Engineer: The target is a secretion system C-terminal sorting domain-containing protein from unclassified Mangrovimonas.

Target sequence: MENNQIDLAKITYSKFSKELKVKASQGTNLKNVSVYNVLGQRILNKTRLNSNETSLIFSRVENQSYVVVIESSEGVFSKIIALNNL

Starting binder sequence: SKAAERAARRAKRARELIRELARLRAELTPGVDADKLRRAMQAFKKDNAATYTDANFEEKKEELRKLFEKNKLPLSPAQVDLVMRVFRAIFKSN

Structure prediction before any mutation:
């Protein structure tokens, strides 16, 4: 098991605000955040970032895994998150 | 350095996953009911994530093929393999 989520970025989702929040580790800036569903469709994309954190509006969450691809000042990585619509 | 090597491996894995996802989208658009496929894939993940290992990849792939056949999803053997490789990446992230 890789500990990438804790070391590189924290990703949380608020059902109340419908925001997917991405916060990189201290000293790291986000450049691009993309979210894909299991069919490979890119459902969210926020580009040209230059900040430690960002939020994306994600209103139509379904009970499934999503692939989050993050480009940062420290490189590109991905995280798999499990979300639900409850 | 070891930190640079870890970053390179993460980038390589992310790039491969992006490539597999892009290929899946490109190869599945014509003739396949996307909503039905998505629902079948969600069911497969739910039923198989806890039991998946690399040792049972081919067994799980056959189960995936049967699920698609049951749901009248006409995916080719190459497309089934592609979906299964995406699931492998998903399952190993947990």
């Amino acid at each position: 098991m890789e500990n990438n989520q804790i070391d590189l970025a924290k990703i949380t989702y608020s059902k109340f605000s419908k925001e997917l929040k991405v916060k990189a580790s201290q000293g790291t800036n986000l450049k691009n955040v993309s979210v894909y569903n299991v069919l490979g469709q890119r459902i969210l994309n926020k580009t040209r970032l230059n900040s430690n954190e960002t939020s994306l509006i994600f209103s139509r969450v379904e009970n499934q895994s999503y692939v989050v691809v993050i480009e940062s000042s420290e490189g590109v990585f991905s995280k798999i998150i499990a979300l639900n619509n409850l | 350095s070891k930190a640079a090597e870890r970053a390179a491996r993460r980038a390589k894995r992310a790039r491969e996953l992006i490539r597999e996802l892009a290929r899946l989208r490109a190869e599945l658009t014509p003739g396949v009911d996307a909503d039905k496929l998505r629902r079948a894939m969600q069911a497969f993940k739910k039923d198989n994530a806890a039991t998946y290992t690399d040792a049972n990849f081919e067994e799980k792939k056959e189960e995936l093929r049967k699920l698609f056949e049951k749901n009248k999803l006409p995916l080719s053997p190459a497309q089934v393999d592609l979906v299964m490789r995406v699931f492998r990446a998903i399952f190993k992230s947990n």

Analyst: All structures and binding changes here are computed predictions, not laboratory measurements.

Engineer: Is the A11V mutant predicted to bind more strongly than the starting design?

Analyst: No, far more weakly. The binder's A11, in helix 1, makes a backbone-to-backbone hydrogen bond with target V76. With valine there, no reliable bound structure emerges. A branched side chain may be too bulky for such a close approach.

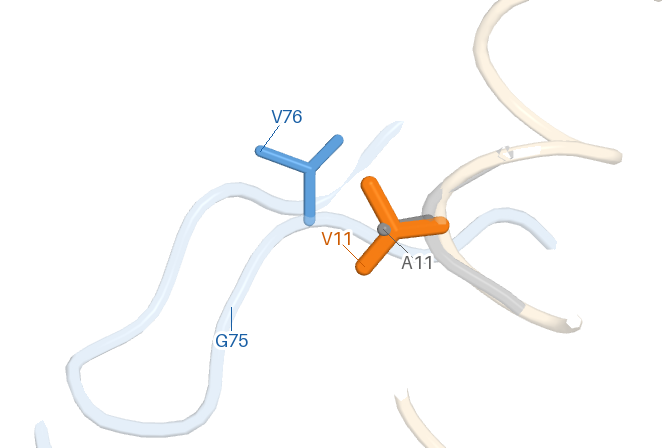
A11V beside target G75 and V76, with the old side chain gray, the new one orange and the target's residues blue. In every panel, a dashed line is a polar contact in that particular model; the description keeps to bonds found in a majority of the models.

Engineer: Would R10I with N94D hurt the binder's predicted grip?

Analyst: Yes, severely, leaving the binding mode uncertain. R10 in helix 1 lies against target L8 and F77, while the terminal N94 has no consistent partner. Isoleucine may lack arginine's reach, but either swap could be responsible.

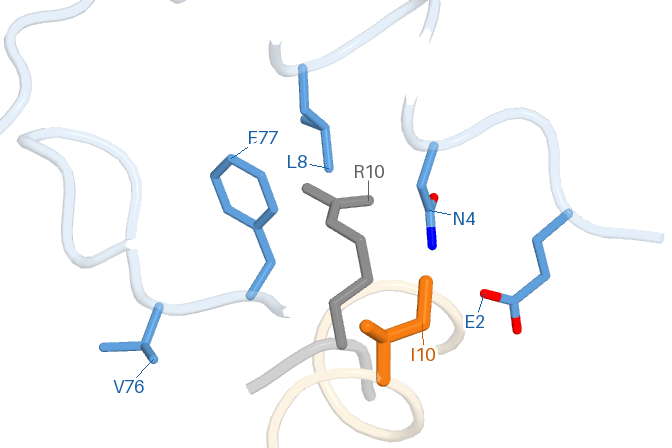
R10I overlaid on the earlier pose, near target L8, V76 and F77.

Engineer: How do L37F and K45R together affect the computed favourability of binding?

Analyst: It drops sharply. In helix 2, L37 touches target L39 and K45 hydrogen-bonds to target S65. The mutant has no dependable placement. Both replacements are larger, so crowding is plausible, though neither can be singled out.

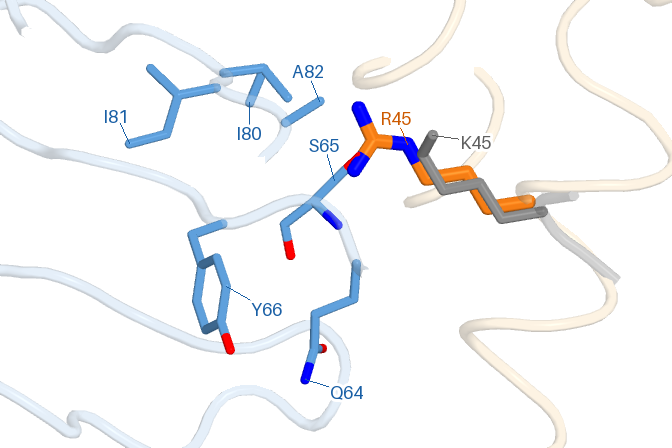
K45R overlaid on the earlier pose, near target Q64, S65 and I80.

Engineer: Is V86A enhancing, neutral or detrimental for predicted affinity?

Analyst: Strongly detrimental, with no trustworthy complex. V86 in helix 4 has no lasting hold on the target, so contacts don't explain this. Perhaps its bulk supports the binder's own fold.

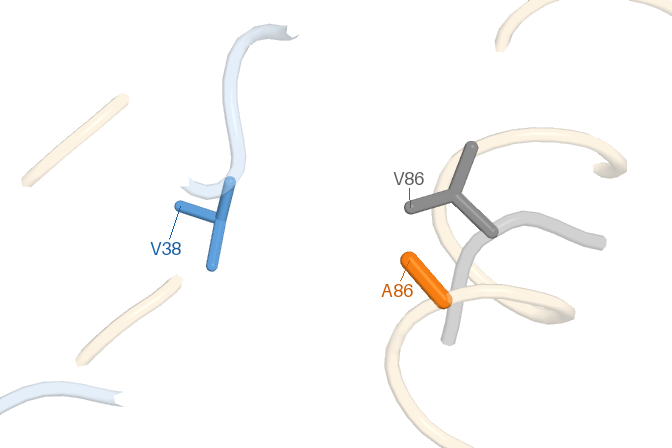
V86A overlaid on the earlier pose, with target V38.

Engineer: Does K45I give a stronger binder in the model?

Analyst: Yes, much stronger, and it becomes the incumbent. Position 45 gives up its hydrogen bond to target S65 and settles against target V38. A compact hydrocarbon probably suits this spot better than a long, charged chain that is costly to shield from water.

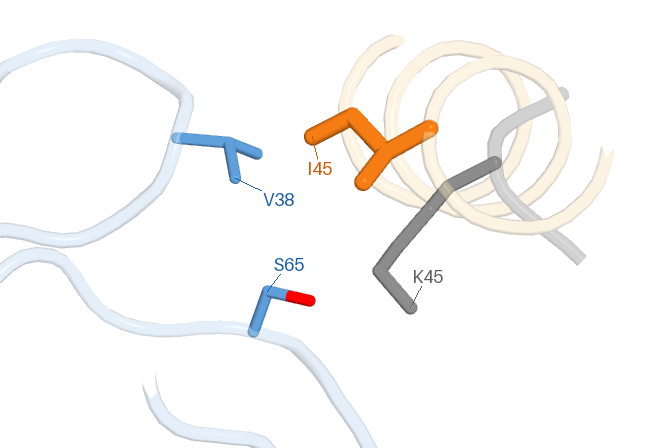
K45I with target V38 and S65.

Engineer: Would adding L17Q be expected to loosen the incumbent's grip?

Analyst: Yes, predicted binding weakens. L17 in helix 1 rests on target V67, whereas glutamine hydrogen-bonds to target S78 instead. The binder's Q42 also exchanges a bond to target S65 for contact with V38. The new polar bond seems poor compensation for leucine's hydrophobic packing.

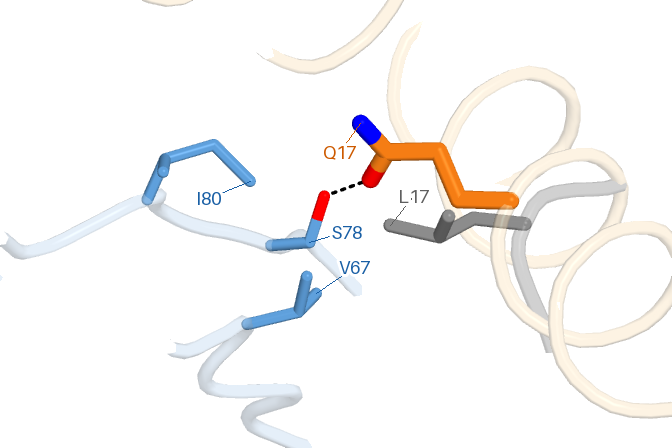
L17Q among target V67, S78 and I80.

Engineer: What does Q42N do to the modelled favourability of binding?

Analyst: It goes up, so this swap joins K45I in the incumbent. In helix 2, Q42 touches target Q64 and S65, bonding to both the side chain and backbone of S65. Asparagine keeps the backbone bond, adds one to Q64 and reaches target V38. The shorter amide apparently fits more snugly. The binder's S93 also gains contact with target I80.

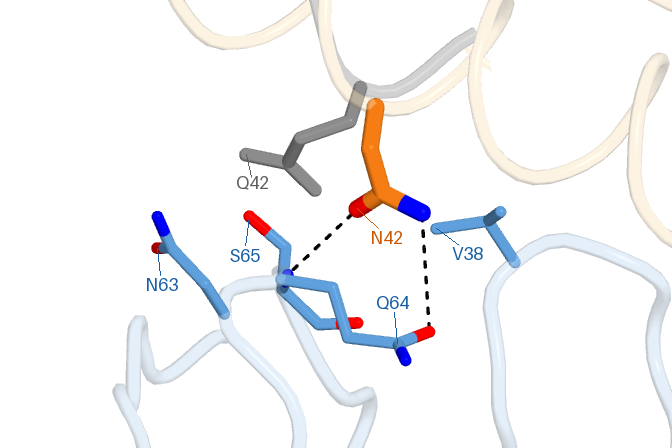
Q42N with target V38, Q64 and S65.

Engineer: How would you classify the predicted effect of R25E plus N94G?

Analyst: Neutral, so the incumbent stays. At position 25 in helix 1, glutamate loses arginine's bond to the backbone of target G40 but touches G40 and Q41. Glycine drops the packing and backbone bond that N94 now makes with target I80, and S93 loses I80 too. These contacts look dispensable, unless the swaps offset each other.

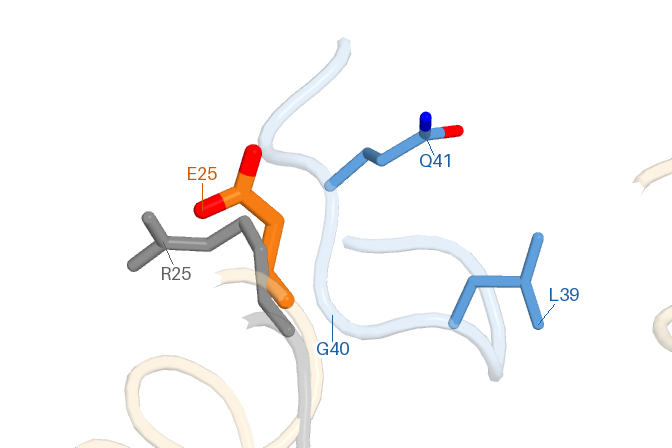
R25E beside target L39, G40 and Q41.

Engineer: Is A14S predicted to outbind the incumbent?

Analyst: No, it comes out weaker. Serine at this helix 1 position keeps alanine's contacts with target V76 and F77 and adds hydrogen bonds to the side chain and backbone of target S78. Meanwhile, the binder's S93 loses target I80. Extra bonds need not pay off, possibly because the hydroxyl must shed water to form them.

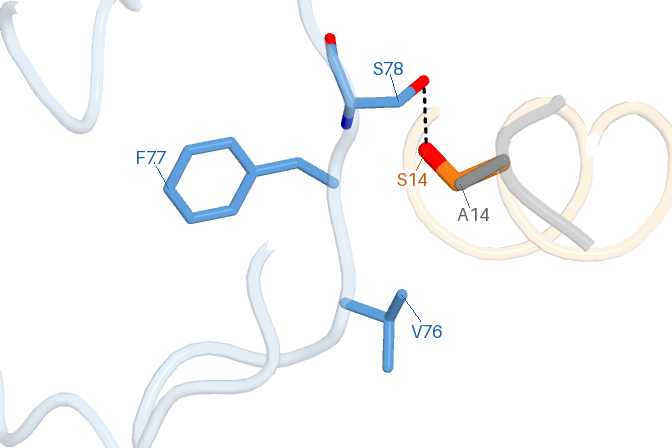
A14S against target V76, F77 and S78.

Engineer: Would L17E hurt binding in the model?

Analyst: Yes, badly. Like glutamine, glutamate leaves target V67 and bonds to target S78, although the binder's M41 gains contact with target L39. Placing a charge by this hydrophobic patch probably adds to the cost of losing leucine.

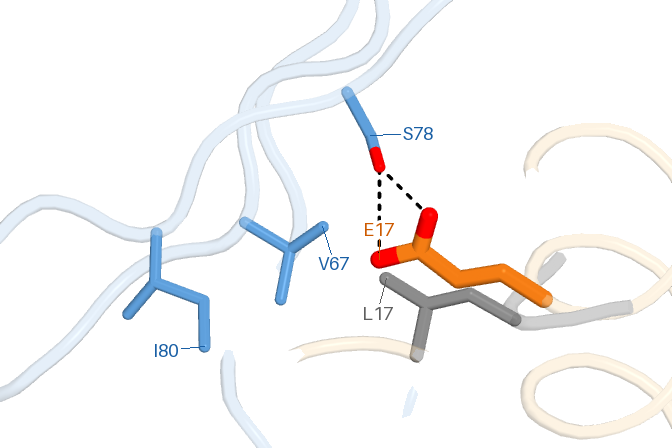
L17E among target V67, S78 and I80.

Engineer: How does the predicted favourability of binding respond to N42G?

Analyst: It goes down. Glycine loses all of asparagine's contacts with target V38, Q64 and S65, and may also loosen helix 2. The binder's R10 picks up target F77 and M41 picks up L39, evidently without making up the difference.

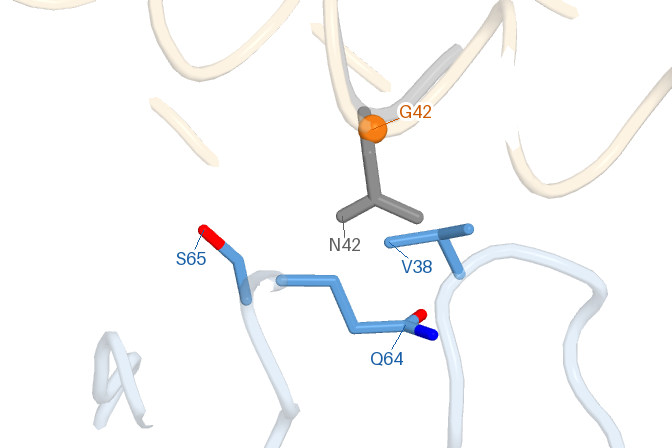
N42G near target V38, Q64 and S65.

Engineer: Where does A14S combined with S93V fall for computed affinity?

Analyst: It is enhancing, and both swaps enter the incumbent. S14 touches target F77 and bonds to S78, giving up V76. In helix 4, S93 touches only target I80, while valine covers S78 as well. The binder's I45 loses target V38, and I90 loses V67. Since A14S alone is unfavourable, valine makes the difference, probably through better hydrophobic packing. Whether it needs S14 is untested.

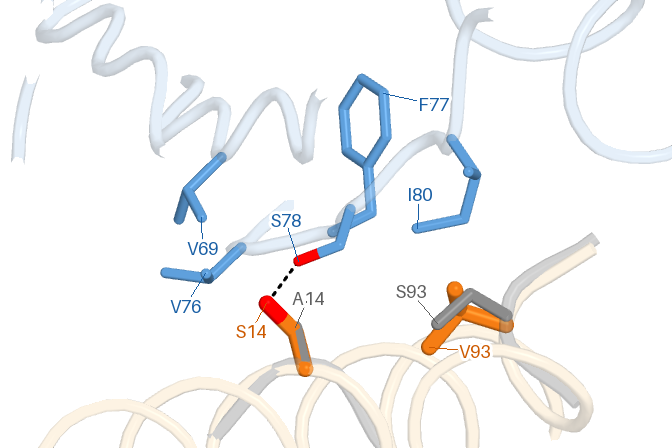
A14S and S93V with target F77, S78 and I80.

Engineer: Is the mutant with L37E and R38K a stronger predicted binder?

Analyst: No, weaker. Glutamate only grazes target L39, which leucine packs against. Next door in helix 2, lysine keeps arginine's L39 contact and salt bridge to target E62 but loses Q64. The binder's N42 also loses its Q64 bond, despite gains at S14 and I90. Poorer cover of L39 or Q64 could explain it, but the swaps can't be separated.

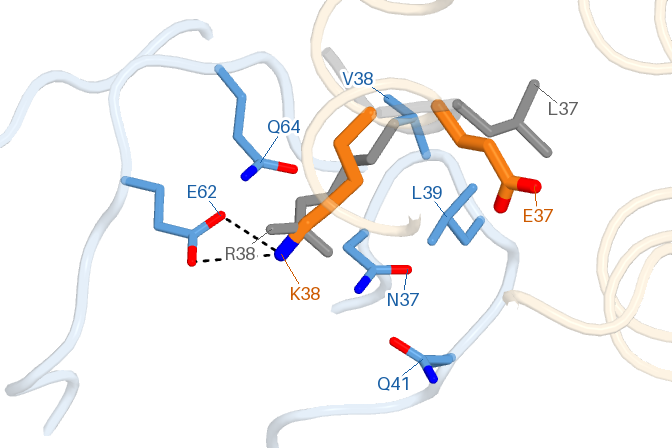
R38K and L37E around target L39, E62 and Q64.

Engineer: Would R13E with R25V weaken the modelled grip?

Analyst: No, binding should hold steady, and the incumbent remains. In helix 1, R13 has no regular partner, while E13 touches target Q5. Position 25 moves from target Q41 to V38. The binder sits differently overall, though, so these contacts may reflect that shift more than either side chain.

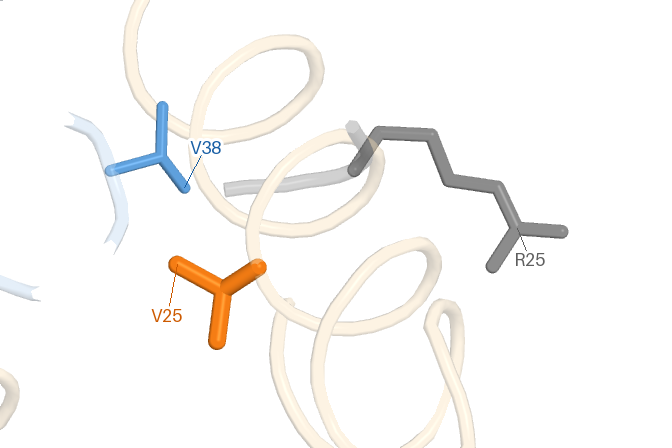
R25V near target V38, with the old binder overlaid on the new pose.

Engineer: What happens to the computed favourability of binding with L17K?

Analyst: It falls steeply. Lysine also abandons target V67 for a bond to S78, and the binder's V93 loses target S78 and I80. New contacts from S14, I45 and N94 don't rescue it. Both charges fare badly at 17 and a neutral amide also loses, suggesting that the site needs a hydrophobic group.

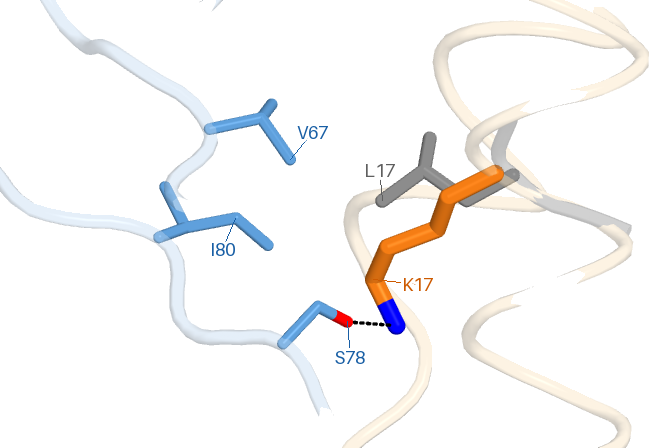
L17K among target V67, S78 and I80.

Engineer: Is N48H expected to be enhancing, neutral or detrimental?

Analyst: Neutral in the prediction, so it isn't kept. Neither asparagine nor histidine at this helix 2 position engages the target consistently, which fits the lack of change.

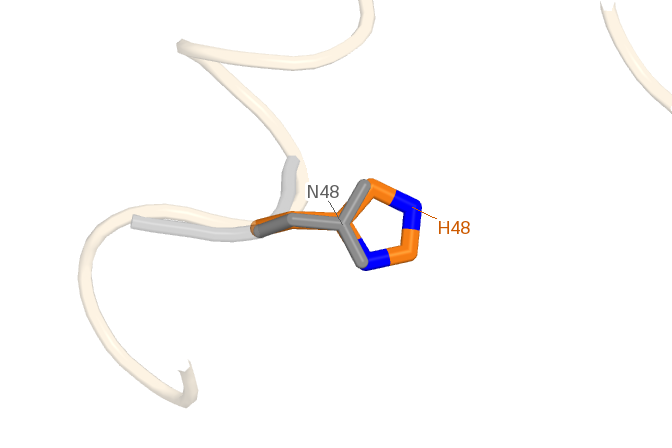
N48H, with no target residue close enough to be drawn.

Engineer: Does S14G bind more strongly than the incumbent in the prediction?

Analyst: No, far more weakly. Serine's contact with target F77 and bond to S78 give way to glancing touches on V76 and S78. The binder's V93 loses target I80, though I45 and I90 regain V38 and V67. Glycine probably leaves a gap and makes helix 1 more flexible.

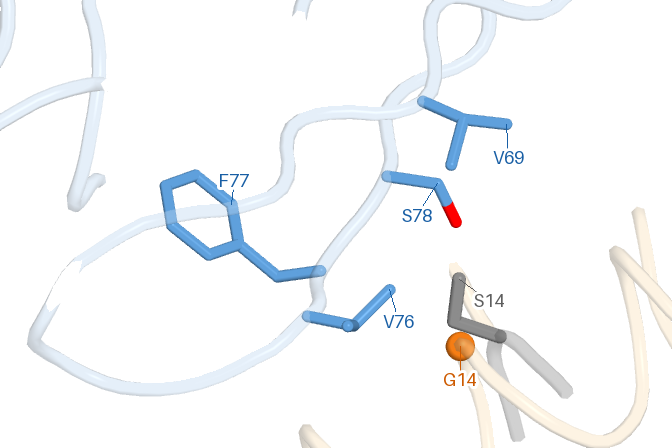
S14G near target V76, F77 and S78.

Engineer: Which design is best overall?

Analyst: The one carrying K45I, Q42N, A14S and S93V. It has a confidently modelled interface and is predicted to bind far better than the start.

Final sequence: SKAAERAARRAKRSRELIRELARLRAELTPGVDADKLRRAMNAFIKDNAATYTDANFEEKKEELRKLFEKNKLPLSPAQVDLVMRVFRAIFKVN

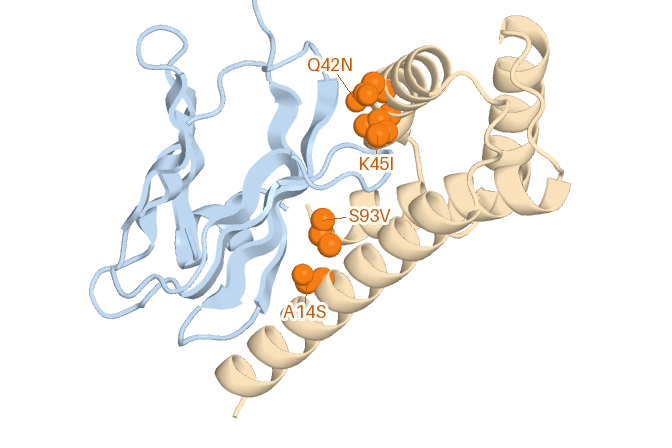
The final complex, with the target pale blue, the binder pale orange and the side chains that differ from the start as orange spheres.

Engineer: What does this target want from a binder?

Analyst: The predictions favor hydrophobic cover of its strands and of the loop at V38 and L39. The binder's L17, I18 and L21 cover target V67 and V69, while L24, L28, L37 and M41 meet that loop. I90 and V93 cover target I80. Isoleucine is favored over lysine at binder position 45, although its V38 contact comes and goes.

Among the polar contacts, the short amide of N42 suits target Q64 and S65, and R38 pairs with target E62. Binder position 11 favors alanine over valine, and 14 works with a small side chain, serine being kept only alongside V93. Positions 25 and 48 appear tolerant.

The predictions argue against polar or charged residues at binder position 17, glycine at 14 or 42, and trimming V86. A new hydrogen bond to target S78 is not enough by itself, especially when it replaces hydrophobic packing.